User: A lone phenylalanine among methionines marks this site on carbon monoxide dehydrogenase from Thermoleophilia.

The target is: MATELDHSFSTEKSVDDNFEAITDLERVIPAVEGGSVTETTGPDSVKAQIIMKMGAMSMKMQGTVEVVEKDADANRAVLRVKAREAGGQGHANADVTFQLNDGGGTIHTHAQITGKAASMGEGAVAGFLDGMITDFATKLGQI

The starting 66-residue minibinder is: SPFSPANKKINAYVSRKLLQLIAFWIFAPGISKKFLRKEVEKLKKLYKGPNPKIDAYFDFLFKVLN

Modelled complex:
Amino acid sequence: MATELDHSFSTEKSVDDNFEAITDLERVIPAVEGGSVTETTGPDSVKAQIIMKMGAMSMKMQGTVEVVEKDADANRAVLRVKAREAGGQGHANADVTFQLNDGGGTIHTHAQITGKAASMGEGAVAGFLDGMITDFATKLGQI
Amino acid sequence: SPFSPANKKINAYVSRKLLQLIAFWIFAPGISKKFLRKEVEKLKKLYKGPNPKIDAYFDFLFKVLN
């Protein structure tokens, strides 16, 4: 199931500082709720995870994040996310395109979610992703 | 007032927890509808609405419980 979404975020930084921040995966990934880098695998690539707990229930998504495009002249970067739930039931892949400017930028997300999500309908998946990315965008203003 | 700093903090917590419940529903097989109902009802009691995004999260979760 494929979903495309657009968001914006605001910072108090110049375009150059926004570009530096968004391409530094050690800074970006903790902006995702429960997110952390688990291993640096190259200058522009990491292994990462998201851990969620609710009462006695817990869930872990794990995978990789790579900066697959880093264009300082265009103030544009593309991050490629590949993640799966640790029990093997679901996968999420996304290309996240940042277009940066003074004071913030825009986020274009092209995502594919598989597994149980395929049976839930496009609207439910889009609503979930919109919520996750909106929270992330708010936190980007603080890194 | 629903827009007080205290109510904004409560709603941020509610929003975050609802997203976590939705993620559990999507990715975690075998999650109990009884567990979901209990958690959603607790969050509904705390919620200081209205907020369109949070209302949509409740609407989704109530749909999957029925």

How do they meet?

Reply: The binder's first helix lies against that phenylalanine, target F128, and the methionine-rich strands nearby. Every structure and change in binding here is a prediction, with no measurement behind it. Each mutant is made from and compared with the reference, the best design so far.

User: Real talk, is Q20K with F27Y bad news for binding?

Reply: Yes, predicted binding suffers. In the first helix, binder Q20 only grazes the target, while F27 nestles among target M59, M61, E85, G90, I113 and F128. The mutant cannot be placed reliably, and neither replacement can be blamed alone.

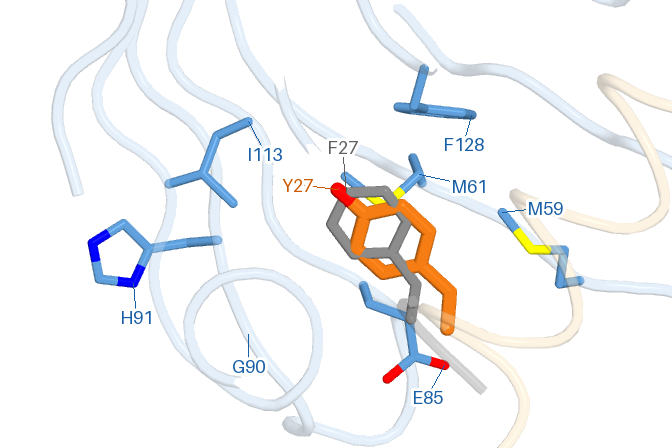
F27Y is shown with the old side chain gray, the new one orange, and target residues including M59, M61 and F128 blue. Dashes in these pictures mark polar contacts in a single prediction; the text counts only contacts that most of the models share.

User: Gain, loss or no change from E39Q?

Reply: No appreciable change is predicted. This second-helix position loses its charge and its contact with target M54, so both seem dispensable.

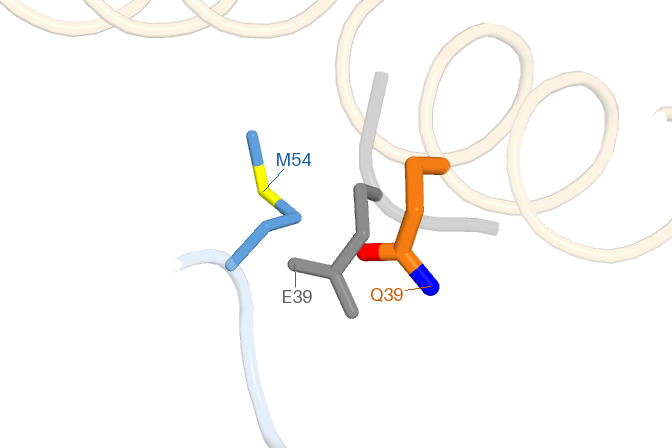
E39Q is shown beside target M54.

User: Classify the effect of F24M with V40L on affinity: enhancing, neutral or detrimental?

Reply: Strongly enhancing, as modelled, and this becomes the reference. In the first helix, M24 keeps the ring's contacts with target M52, K53, M54, S58 and M59, but leaves M57. A flexible chain may fit these strands better. Binder K17 and Y57 also gain hydrogen bonds to the target backbone. Position 40, in the second helix, makes no lasting contact either way, though this pair alone cannot apportion credit.

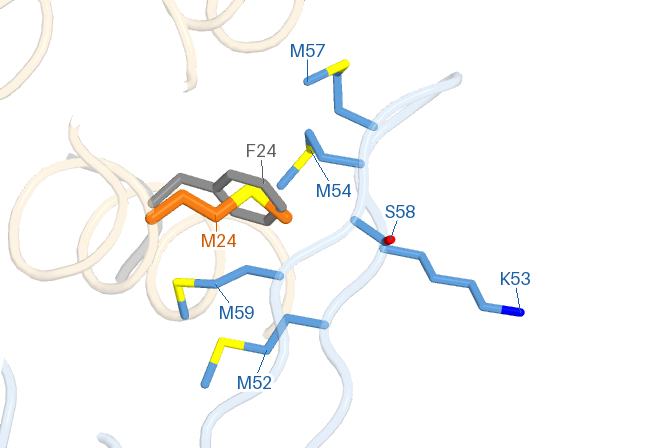
F24M is shown with target M52, M54, M57 and M59.

User: Does the F27S mutant bind more tightly or more loosely than the reference?

Reply: Far more loosely, by prediction. No dependable bound arrangement emerges, probably because small, polar serine cannot fill the ring's space among target M59, M61, A92 and I113.

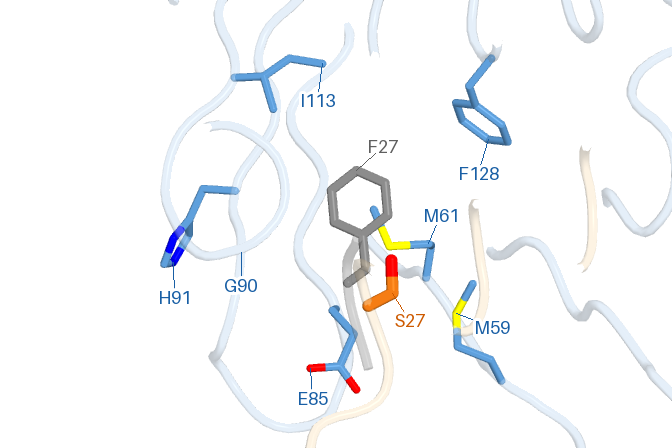
F27S is shown among target M59, M61, I113 and F128.

User: Consider I26D. Does it raise, lower or preserve binding?

Reply: It sharply lowers predicted binding. Binder I26, in the first helix, rests against target A117, M120 and F128. The mutant has no convincing placement, plausibly because burying a charge among nonpolar groups is costly.

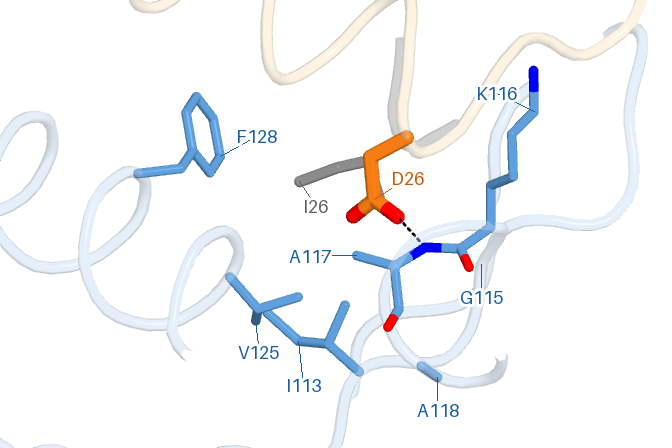
I26D is shown near target K116, A117 and F128.

User: Is Q20I bad news for binding?

Reply: No, good news: predicted binding rises, making this the reference. Glutamine touches target M52, whereas isoleucine reaches both M52 and M54, and its hydrocarbon likely suits them better than an amide does. Binder L19 also picks up target M132.

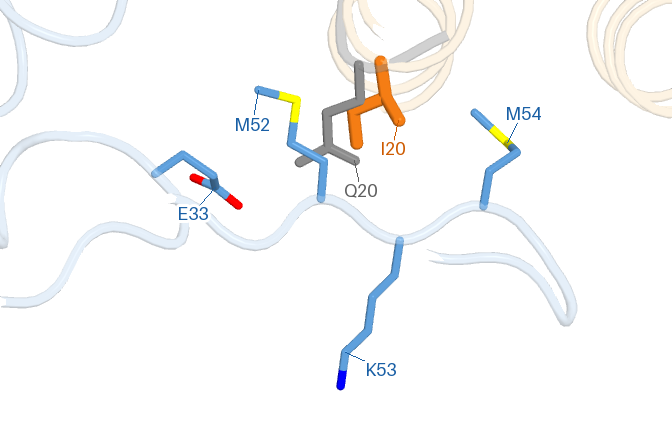
Q20I is shown with target E33, M52, K53 and M54.

User: Gain, loss or no change from I20A?

Reply: A predicted loss. Alanine keeps target M52 but misses M54, which suggests that this position needs reach as well as hydrophobicity. A new salt bridge from binder R16 to target E33 does not make up the difference.

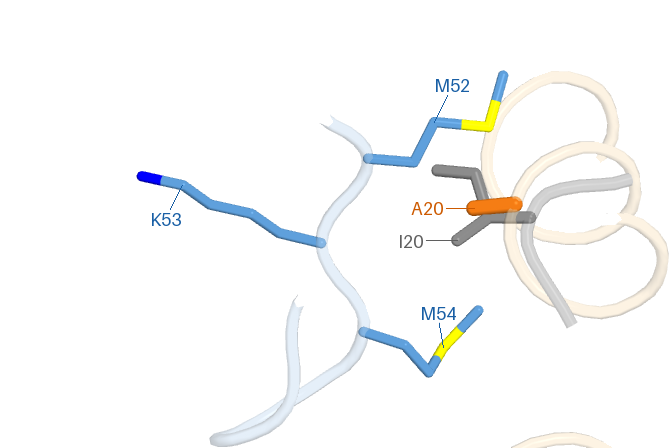
I20A is shown beside target M52, K53 and M54.

User: Is M24F enhancing, neutral or detrimental?

Reply: Detrimental to computed affinity. The restored ring adds target M52 and M57, but binder F27 loses target H91 and binder A28 loses target M59. This isolates a preference for methionine, perhaps because the rigid ring unsettles its neighbours.

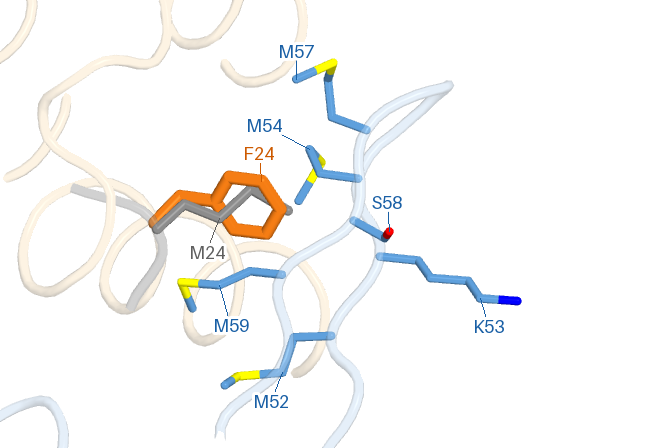
M24F is shown with target M52, M54, M57 and M59.

User: Would you tell me whether I26S binds more tightly or more loosely?

Reply: More loosely in the prediction, unfortunately. Isoleucine contacts target M120 and F128 and shares a backbone hydrogen bond with target K116, while serine touches only target A117. As with aspartate, lost nonpolar packing is a likely cause.

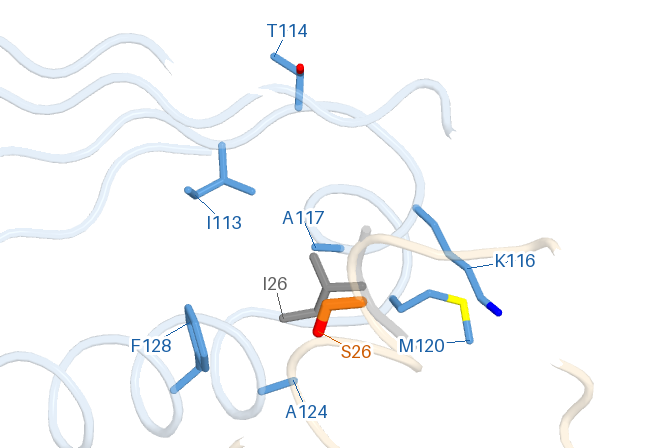
I26S is shown among target K116, A117, M120 and F128.

User: Consider L21F. Does it raise, lower or preserve binding?

Reply: It greatly lowers modelled binding. Either side chain meets target M54 from the first helix, but binder L19 loses target F128 and M132, and binder W25 loses target K116. The bulkier ring may shift how the helix sits.

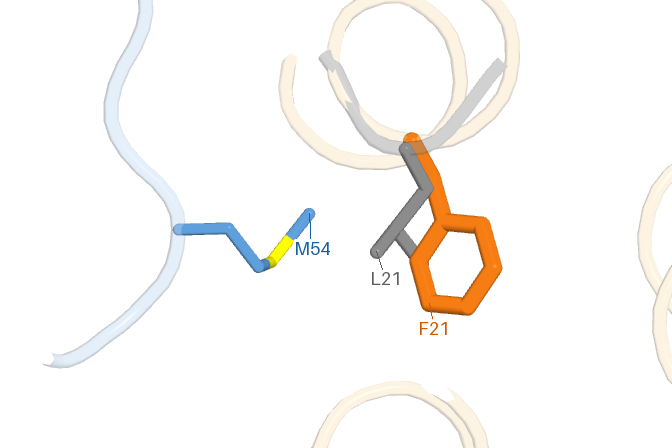
L21F is shown beside target M54.

User: Real talk, is F27K bad news?

Reply: Yes, predicted binding suffers badly. The ring occupies a largely nonpolar pocket that includes target M59, M61, I113 and F128, and the mutant cannot be positioned with confidence. Lysine's charge probably suits that pocket poorly, even with target E85 nearby.

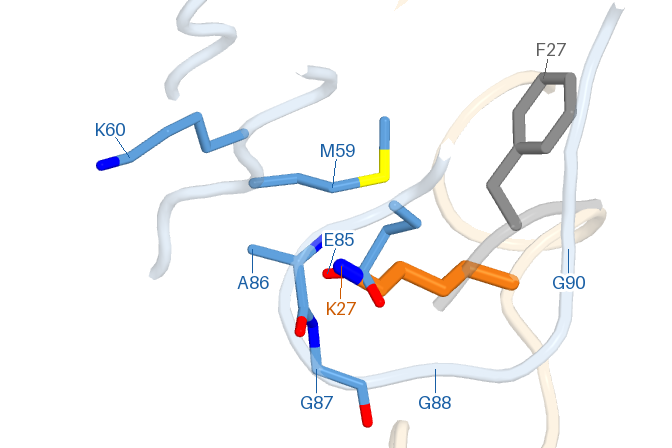
F27K is shown laid onto the reference's pose, near target M59, E85 and G90.

User: Gain, loss or no change from F60K?

Reply: Essentially no change is expected. In the third helix, phenylalanine touches target M120 and A124, and lysine retains M120, perhaps through its hydrocarbon stem. The reference stays.

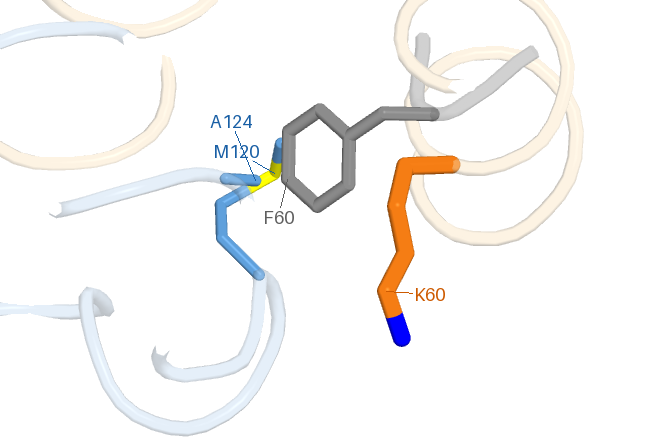
F60K is shown with target M120 and A124.

User: How would you classify A23M: enhancing, neutral or detrimental?

Reply: Neutral, as computed. This first-helix position keeps target M52 and F128 and adds M59 and M132. Meanwhile binder F27 loses target M59 and F128, so the gains and losses may cancel.

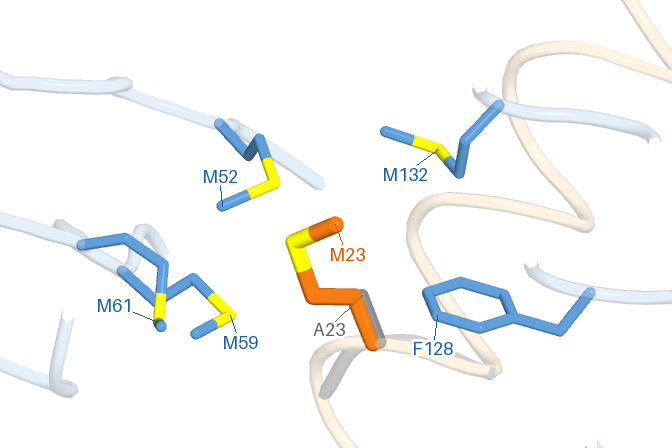
A23M is shown among target M52, M59, F128 and M132.

User: Does F27Y with I31A bind more tightly or more loosely than the reference?

Reply: Much more loosely, according to the prediction. Tyrosine adds a hydroxyl to the pocket-filling ring, and alanine shortens a loop residue that leans on target M57. Either could matter, and there is no trustworthy bound structure to consult.

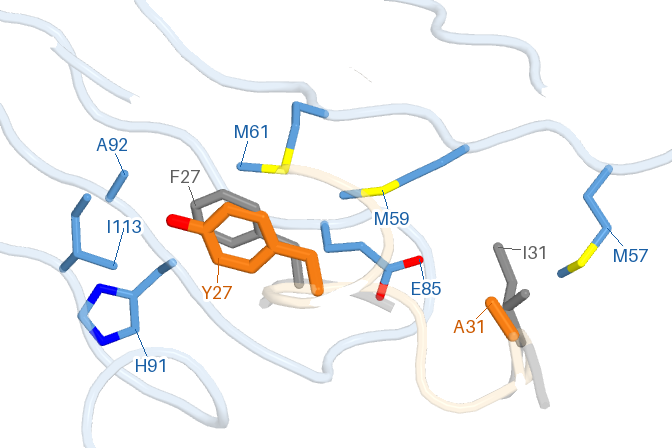
F27Y and I31A are shown with target M57, M59, M61 and I113.

User: Consider L40V. Does it raise, lower or preserve binding?

Reply: It raises predicted binding, so the reference returns to the starting valine. Neither side chain touches the target consistently, and binder K17 and I26 lose hydrogen bonds to its backbone. The contacts do not explain this result.

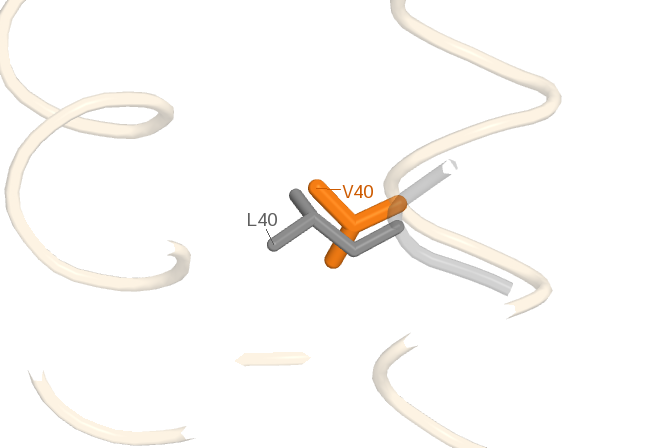
L40V is shown with no target residue close enough to draw.

User: Is L21A bad news for binding?

Reply: No, the prediction is neutral news. Leucine rests on target M54, which alanine merely brushes. Taken with L21F, this suggests the position tolerates trimming much better than added bulk.

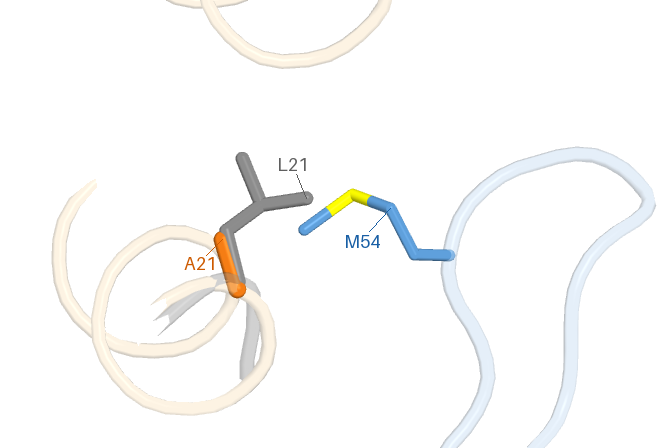
L21A is shown beside target M54.

User: Gain, loss or no change from F35D?

Reply: No real change in computed binding. This second-helix position gives up target M54 but keeps M57. Binder M24, L36 and E39 now touch target M57 too, which may compensate.

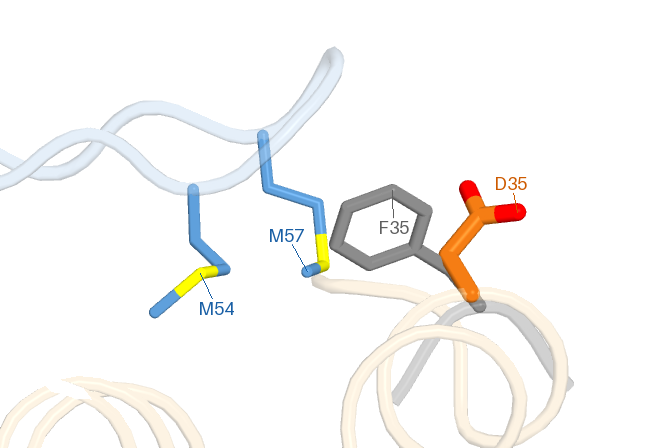
F35D is shown with target M54 and M57.

User: Which design ranks best overall?

Reply: The one carrying Q20I and F24M, with valine at position 40. It is predicted to bind far better than the start, through a confidently modelled interface.

Its sequence is: SPFSPANKKINAYVSRKLLILIAMWIFAPGISKKFLRKEVEKLKKLYKGPNPKIDAYFDFLFKVLN

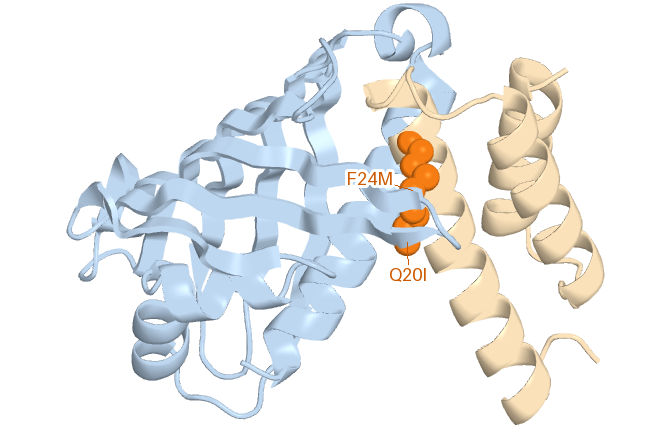
The final complex is shown with the target pale blue, the binder pale orange, and the Q20I and F24M side chains as orange spheres.

User: So what does this target want from a binder?

Reply: The predictions favor a first helix with well-fitted nonpolar side chains. Binder F27 fills the pocket by target M61, A92 and I113, while binder I26 covers target M120 and F128. Along the target's methionine-rich strands, binder position 20 does better with isoleucine than with glutamine or alanine, and position 24 with flexible methionine than with phenylalanine. Away from the interface, valine is favored over leucine at 40, for unclear reasons.

They argue against small polar or charged residues at binder positions 26 and 27, and against a bulky ring at 21. Tyrosine at 27 is suspect, although it appears only alongside other replacements. Positions 23, 35, 39 and 60 tolerate the replacements tried without benefiting, so the predictions favor preserving the central helix's fit over simply adding contacts.